Designing a minibinder against a CGNR zinc finger protein

The target is a CGNR zinc finger domain-containing protein from Micrococcales: MAEQHWRTVEGLVLPQPVARHPALELVNTFSGWDGAHASDYLVSFDHLAVLAADVGLLPEHDVARLRRAASRQPEVAEAALDRARTVRAVVRAAVLDPGDAEAVGQLGVATQSAAPTVELVPGHPARWVVGGITAEHLDRPADAFAWAAADLVTRPEVASVRSCPGLGCGWVFLDPTGRRRWCSMRWCGNRAKVRAHAERRRTAERRR

The starting design is a helical minibinder of 77 residues: QELTDEEKKLLESVKSAAQWEFDNLFVKLQTGEADFEEVKEARKELEKGMTPKNQELVILAFTEIGKEKFGEDVLEN

Folding the sequences together gives this model.
């Protein structure tokens, strides 16, 4: 069954994960990249931290610890959230154009604090985990997303990243087959079909 | 009565969903394909498992965003 554009995770509203890569799911916390209406799911540190666990970048128990630390340090948590929003925009620019020297350079700087803490963790598949400088380092979620994005932009599959052309959208996703146009047929695809149908009717009426 | 920090976070979170639902409705109104029941069903989905007070916050969020987008509460009918 088709779902809403969003889902509830631990009582928090987050976007549906349609991008097929964790770094791209961060980008998709914002709609309206084309400058139209803006909708932002990253409304608190808790949303950022829960997203990082939900997309598999951080262990859930570490996220629970970070959330408790954030509740004790609201100004630090807000700064960490603001940094994550900056990383979000840099990631979008870099994955859509890995030749953009400014975006790629900014992404590289964003990974510098992550690099000494990165561990390879066993699994199917094995995965990177960004440990943070301390167990309560509130920039750890943004660091994890930046690392995942840097990993993506160095891979050939980054060439398959597309942005959704839907009005007020701009979400990104992997499209290795080249057959995907929209963030989802259910949302932007359906809206485009409805608008195209209405336009054809108006054109036919004008020709009469 | 003032909202707790947790209630303020819930309200902001739900407003993100409401913004998308009403933006989607707005597009569908331009073509005569609008379905106000879709937005009501989305609101109901968010209310599942919530306390009555938190359900009131969901309703408040949808009312406020609806008024911002359309100038009135379009879900009362």
């Amino acid at each position: 069954m088709a779902e809403q554009h969003w889902r509830t995770v631990e009582g928090l509203v987050l976007p549906q994960p349609v991008a097929r890569h964790p770094a791209l799911e961060l980008v998709n916390t914002f709609s309206g990249w084309d400058g139209a209406h803006a909708s932002d799911y990253l409304v608190s540190f808790d949303h950022l931290a829960v997203l990082a666990a939900d997309v598999g970048l951080l262990p859930e128990h570490d996220v629970a610890r970070l959330r408790r630390a954030a509740s004790r340090q609201p100004e630090v948590a807000e700064a960490a959230l603001d940094r994550a929003r900056t990383v979000r925009a840099v990631v979008r620019a870099a994955v859509l154009d890995p030749g953009d020297a400014e975006a790629v350079g900014q992404l590289g700087v964003a990974t510098q604090s992550a690099a000494p803490t990165v561990e390879l963790v066993p699994g199917h598949p094995a995965r990177w985990v960004v440990g943070g400088i301390t167990a309560e380092h509130l920039d750890r979620p943004a660091d994890a997303f930046a690392w995942a994005a840097a990993d993506l932009v160095t891979r050939p599959e980054v060439a398959s990243v597309r942005s959704c052309p839907g009005l007020g959208c701009g979400w990104v996703f992997l499209d290795p087959t080249g057959r995907r146009r929209w963030c989802s047929m259910r949302w932007c695809g359906n809206r485009a079909k409805v608008r195209a149908h209405a336009e054809r009717r108006r054109t036919a009426e004008r020709r009469r | 009565q003032e909202l707790t920090d947790e209630e303020k976070k819930l309200l902001e979170s739900v407003k993100s969903a409401a913004q998308w639902e009403f933006d989607n409705l707005f597009v569908k109104l331009q073509t005569g394909e609008a379905d106000f029941e879709e937005v009501k069903e989305a609101r109901k989905e968010l209310e599942k498992g919530m306390t009555p007070k938190n359900q009131e916050l969901v309703i408040l969020a949808f009312t406020e965003i609806g008024k911002e987008k359309f100038g009135e509460d379009v879900l009362e009918n």

At the starting site, the binder's first helix runs from target Asp46 and His47, past Val43, Tyr41 and His37, to Trp187, Arg191, Val194 and Arg195. Its first and second helices both meet target Trp6. All structures and binding effects described here come from computational prediction, and none from experiment. Each round mutates the incumbent, the best design so far, and mutations carry forward only when the variant replaces it.

Round 1. What does E12R/N24T do in the first helix?

Result: Predicted binding is reduced. Binder Arg12 keeps the contact with target Val43 and adds a hydrogen bond to its backbone, while Thr24 hydrogen bonds to target Arg191, which Asn24 only grazes. These apparent gains leave the decline unexplained.

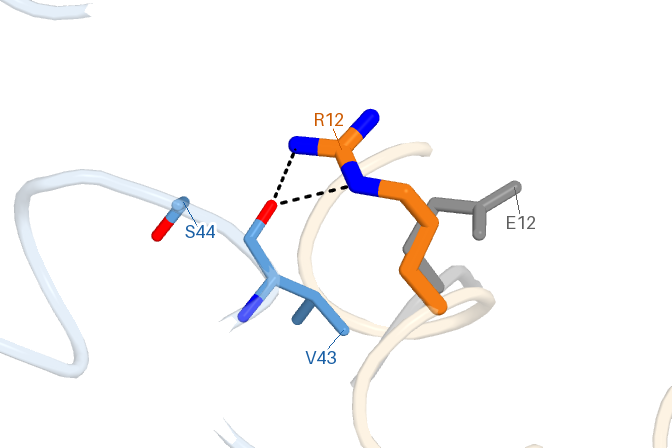
E12R beside target Val43 and Ser44, with the old side chain gray, the new one orange and target residues blue. Throughout, dashed lines are the polar contacts of just the one model drawn; the text goes by what most predictions agree on, which may be fewer bonds.

Round 2. How does Q19R/T31E, in the same helix, fare?

Result: It outperforms the start in silico and becomes the incumbent. Binder Arg19 rests against target Ser39, as Gln19 does. Glu31 gives up threonine's contacts with target Val194 and Ala198 but forms a salt bridge with Arg195, and binder Lys28 gains a hydrogen bond to target Asn190. Charge pairing may contribute, though neither mutation is tested alone.

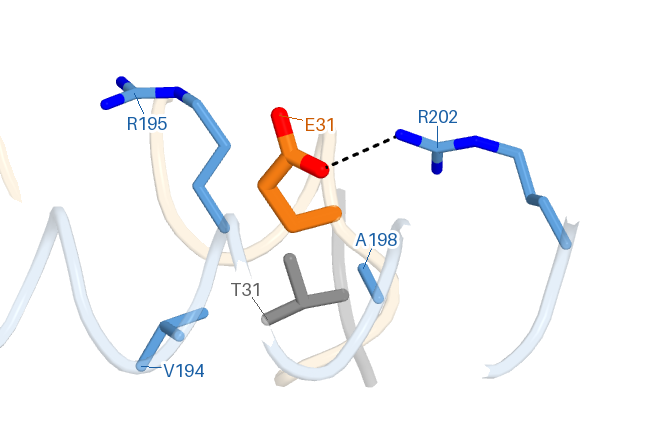
T31E with target Val194, Arg195, Ala198 and Arg202.

Round 3. What follows when L10F/D23E enlarges two first-helix side chains?

Result: The pair is expected to hurt. Binder position 10 stays at the fringe, near target Gly11. Glu23 only brushes target His37, against which Asp23 sits, and binder Phe26 and Lys69 lose that histidine too. The longer acid may unsettle this patch.

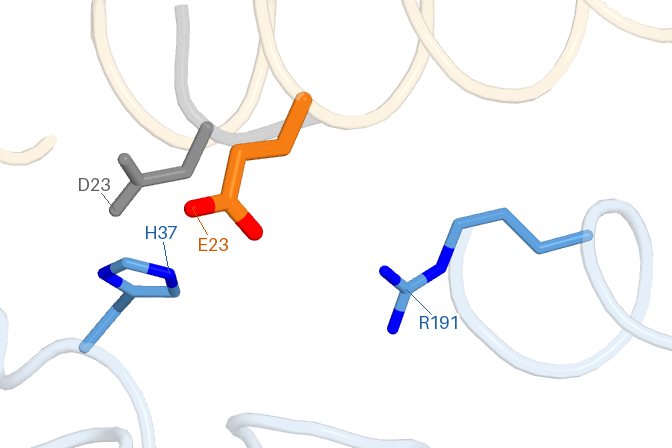
D23E near target His37 and Arg191.

Round 4. What about D23K/G32Q, in the first helix and the following loop?

Result: Predicted binding is greatly reduced. Binder Lys23 retains target His37 and hydrogen bonds to Ser31 and the backbones of His37 and Gly168. Binder Gln32 loses glycine's faint touch on target Arg201. The hydrogen bonds from binder Lys28 and Lys69 disappear, but the contacts do not clearly explain so large a drop.

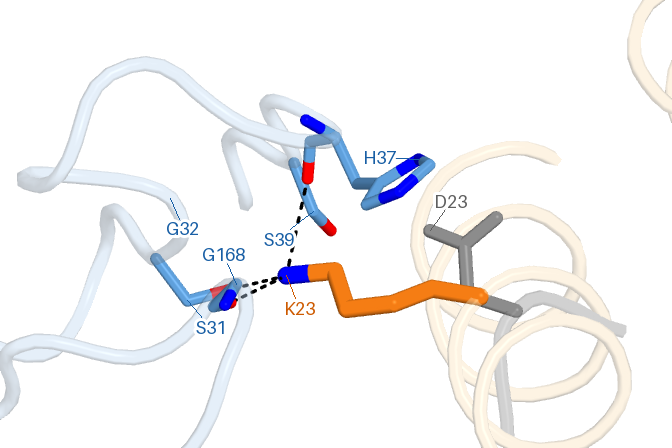
D23K among target Ser31, His37, Ser39 and Gly168.

Round 5. How does L10S/E31M, at opposite ends of the first helix, compare?

Result: It is expected to enhance affinity and becomes the incumbent, retaining Q19R. Binder Ser10 has no lasting target contact, where leucine has only a marginal one. Met31 trades the salt bridge to target Arg195 for nonpolar contact with Val194. The binder shifts: its Lys9 switches from target Asp46 to Glu78, its Ser13 meets Val43, and its Ser16 hydrogen bonds to Ser39. The gain may reflect this new seating, which either mutation could promote.

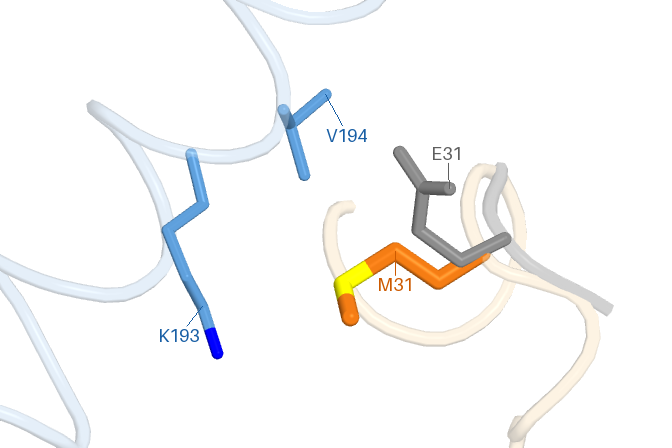
E31M beside target Lys193 and Val194, with the designs superimposed.

Round 6. What happens with F26L/M31E, late in the first helix?

Result: The variant underperforms in silico. Neither residue at binder position 26 steadily contacts the target. In a shifted pose, Glu31 leaves target Val194 for Ala198, Arg201 and a salt bridge with Arg202, while binder Asn24 loses target Trp187. Together with round 5, this suggests that methionine suits position 31 better than glutamate, although both comparisons include a second mutation.

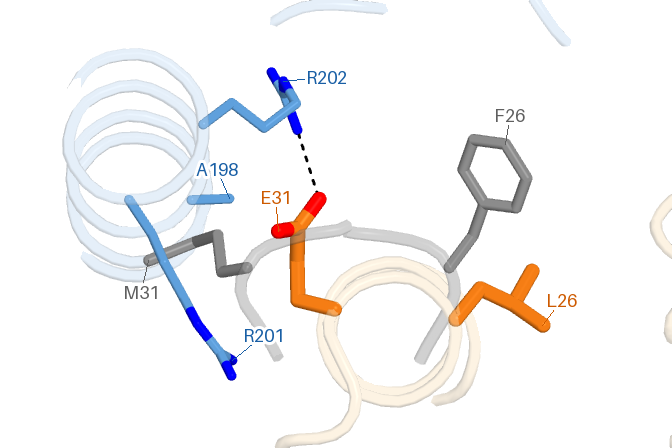
F26L/M31E with target Ala198, Arg201 and Arg202, the designs overlaid.

Round 7. What comes of D23S/A34G, which trims a first-helix residue and a loop residue?

Result: It is predicted to be very harmful, and the binder cannot be placed reliably. In the incumbent, Asp23 merely skims target Arg191 and Ala34 has no stable target partner. Direct contacts explain little, so an effect on the binder's own structure is possible.

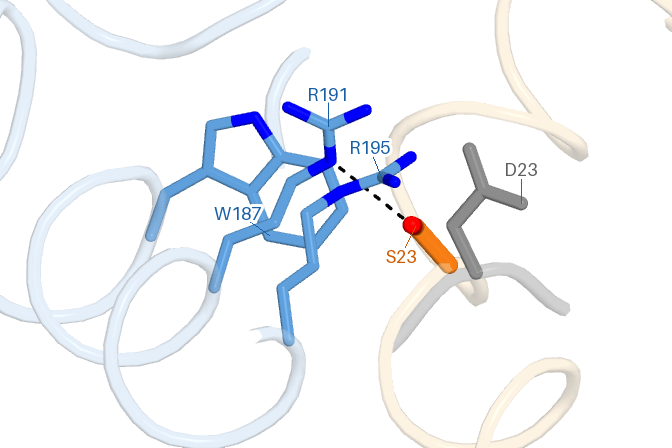
D23S near target Trp187, Arg191 and Arg195.

Round 8. How does S13T/A17M, on neighboring turns of the first helix, perform?

Result: Predicted binding is sharply reduced. Binder Ser13 lies against target Tyr41 and Val43 and hydrogen bonds to His47, whereas Thr13 hardly reaches Val43. Binder Met17 loses alanine's contact with target Trp6, and the pose moves. This face of the helix probably sits too close to accept extra bulk at one or both positions.

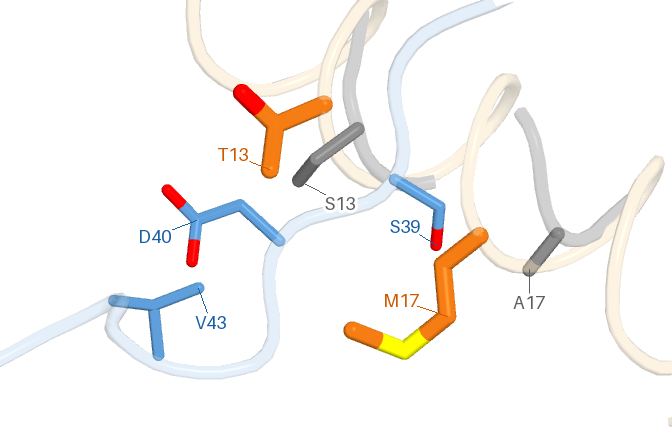
S13T/A17M with target Ser39, Asp40 and Val43, the designs superimposed.

Round 9. What do two first-helix arginines, E6R/N24R, bring?

Result: They are expected to reduce affinity. Binder Arg6 turns a like-charge approach to target Asp46 into a salt bridge, but comes near target Arg67. Binder Arg24 keeps the contact with target Trp187 yet approaches Arg186, while binder Val27 loses target Asn190 and Arg191. Repulsion and lost packing may outweigh the new bridge.

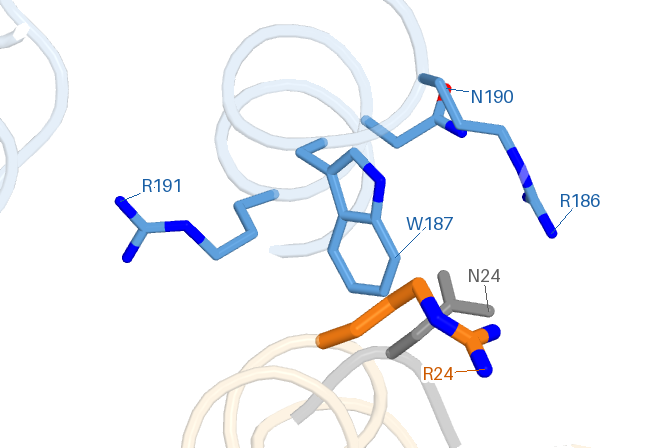
N24R among target Arg186, Trp187, Asn190 and Arg191.

Round 10. What is the effect of K9L/G49N, in the first and second helices?

Result: The design underperforms badly in silico. Binder Leu9 cannot form lysine's salt bridge with target Glu78 and only grazes Val43. Binder Asn49 meets target Thr8 more fully than glycine does, but nearby binder Leu46 loses target Val13. Either the missing charge or crowding at the second helix could be responsible.

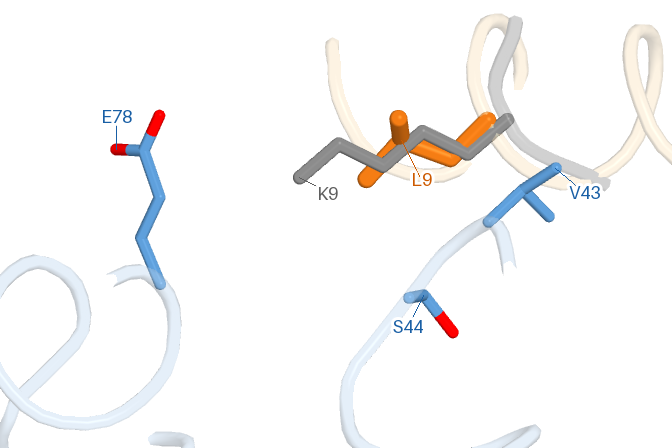
K9L beside target Val43, Ser44 and Glu78.

Round 11. How does the middle of the first helix respond to S16E/A17V?

Result: The pair is expected to hurt severely, with no dependable binding pose. In the incumbent, Ser16 hydrogen bonds to target Ser39 and the Asp40 backbone, and Ala17 lies against target Trp6. Glutamate would bring bulk and negative charge near Asp40, and branched valine may not fit alanine's space.

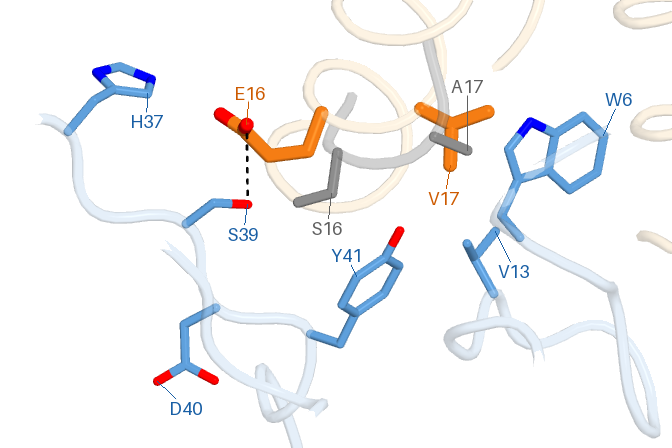
S16E/A17V with target Trp6, Ser39, Asp40 and Tyr41.

Round 12. What if A17Y/L46G adds bulk to the first helix and removes it from the second?

Result: Predicted binding is far weaker, and the binder's placement is uncertain. Binder Ala17 and Leu46 both touch target Trp6 in the incumbent, with Leu46 also reaching Val13. Tyrosine may crowd this patch, while glycine removes nonpolar surface and tends to destabilize helices.

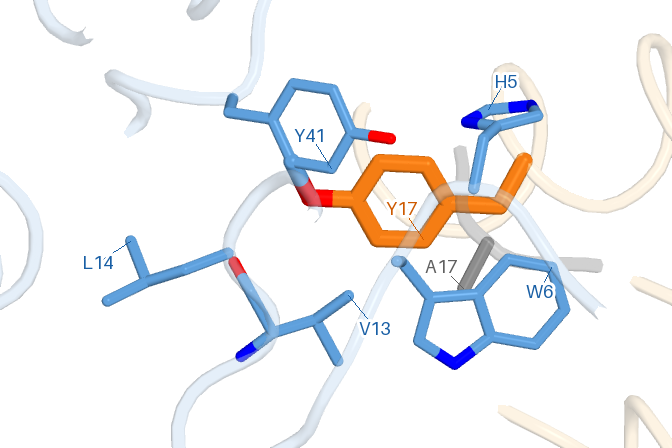
A17Y among target His5, Trp6, Val13 and Tyr41.

Round 13. How does E21W/L46I, spanning the same two helices, fare?

Result: It is predicted to be strongly harmful, and no convincing complex emerges. Tryptophan removes the carboxylate with which binder Glu21 can hydrogen bond to target Trp6. Isoleucine keeps binder position 46 nonpolar but branches closer to the backbone. Either change could disturb the fit around Trp6.

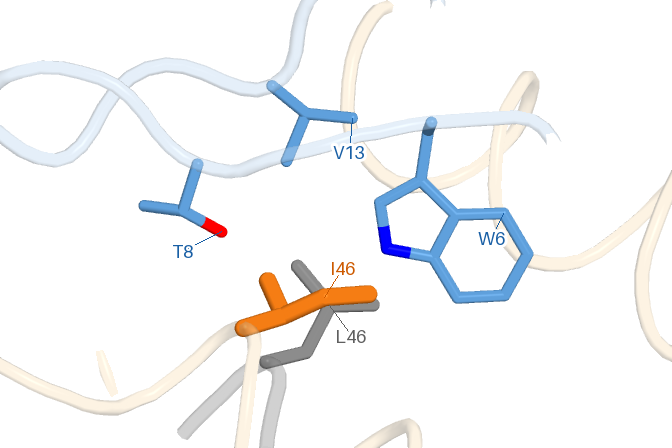
L46I beside target Trp6, Thr8 and Val13.

Round 14. What does V14P/N24G do within the first helix?

Result: Affinity is expected to fall steeply, and the pose is unresolved. Binder Val14 has only a glancing contact with target Val13, while Asn24 leans on target Trp187. Proline and glycine both disfavor a helix interior, so damage to the helix itself is plausible.

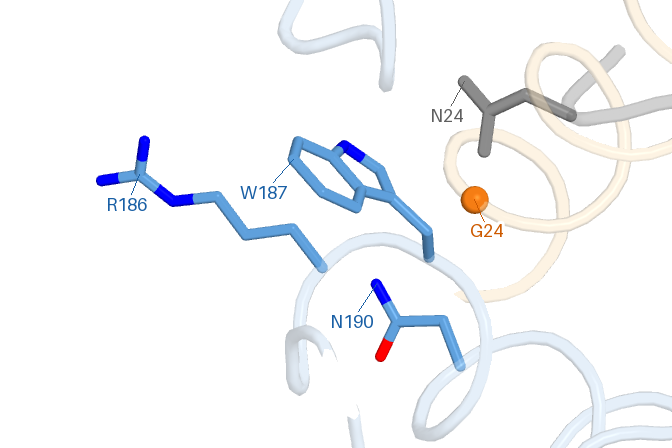
N24G near target Arg186, Trp187 and Asn190.

Round 15. What follows from D23N/G49S, in the first and second helices?

Result: The variant greatly underperforms in silico and has no trustworthy pose. In the incumbent, Asp23 lightly touches target Arg191, and Gly49 skims target Thr8 and Gly11. Such slight contacts do not explain the loss, though the charge at 23 or the clearance at 49 may matter.

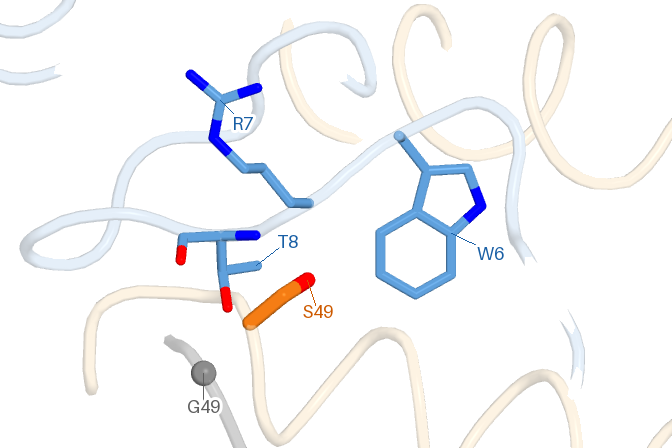
G49S with target Trp6, Arg7 and Thr8, the designs overlaid.

Round 16. What about W20N/M50E, in the first helix and the loop after the second?

Result: Predicted binding is drastically reduced, leaving no reliable placement. Binder Trp20 hydrogen bonds to target His5 and nestles against Trp187, Cys188 and Arg191, a span asparagine is unlikely to cover. M50E also puts a charge where methionine brushes target Thr8, Gly11 and Val13, so both mutations may contribute.

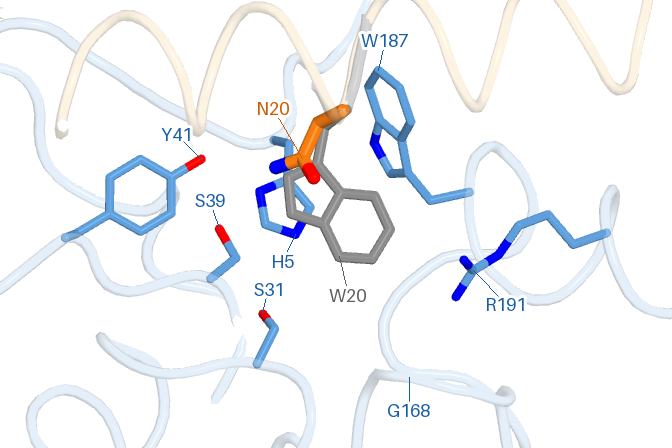
W20N among target His5, Tyr41, Trp187 and Arg191, with the designs superimposed.

Round 17. How does E21G/L46R, in the first and second helices, compare?

Result: It is expected to hurt greatly. Binder Gly21 loses the hydrogen bond to target Trp6, although Arg46 still reaches Trp6 and Val13. The binder moves, separating its Lys9 from target Glu78 and its Ser13 from Val43. The fit around Trp6 may help position the whole first helix.

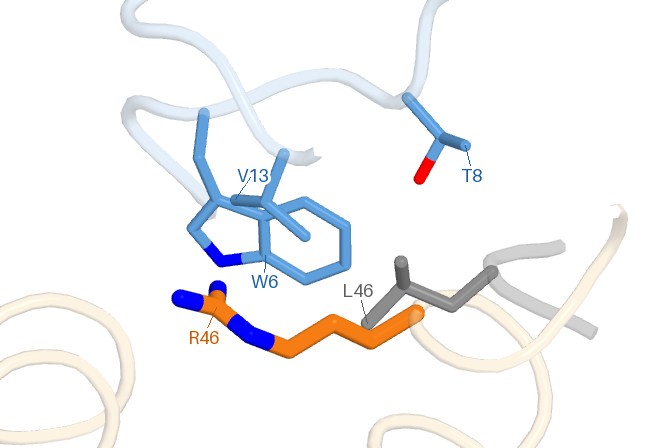
L46R beside target Trp6, Thr8 and Val13.

The best design is the incumbent from round 5, which carries L10S/Q19R/T31M and far outperforms the start in silico, with a confidently predicted interface: QELTDEEKKSLESVKSAARWEFDNLFVKLQMGEADFEEVKEARKELEKGMTPKNQELVILAFTEIGKEKFGEDVLEN

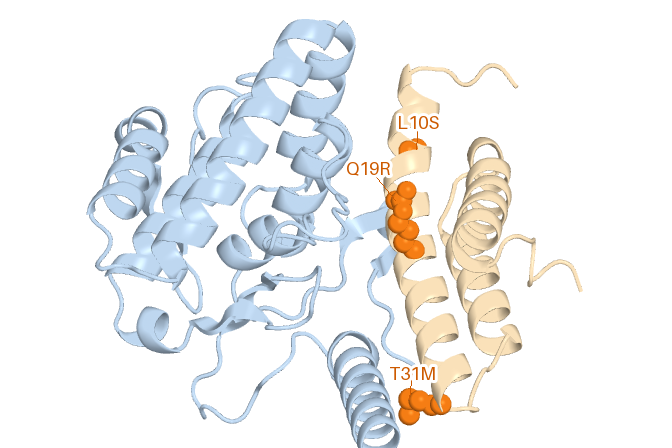
The final complex, with the target pale blue, the binder pale orange and side chains that differ from the start as orange spheres.

What does this target want from a binder? Because mutations come in pairs, preferences at single positions remain inferences. The predictions favor a first helix with small residues where it lies closest: Ser13 at target His47, Ser16 at target Ser39 and Asp40, and Ala17 at target Trp6. They favor a large aromatic, binder Trp20, between target His5 and Trp187. Target Trp6 also receives a hydrogen bond partner in binder Glu21 and packing from binder Glu45 and the nonpolar Leu46.

Toward one end, the favored design pairs its positive Lys9 with target Glu78. Toward the other, it sets Asn24 against target Trp187, the acidic Glu38 against target Arg186, and the nonpolar Val27 and Met31 against target Val194. The predictions also favor keeping binder Asp23 and Gly49, despite their slight contacts. They disfavor added bulk on the close-fitting face, new proline or glycine within helices, and arginines beside the target's own. An extra hydrogen bond or salt bridge does not by itself signal better predicted binding.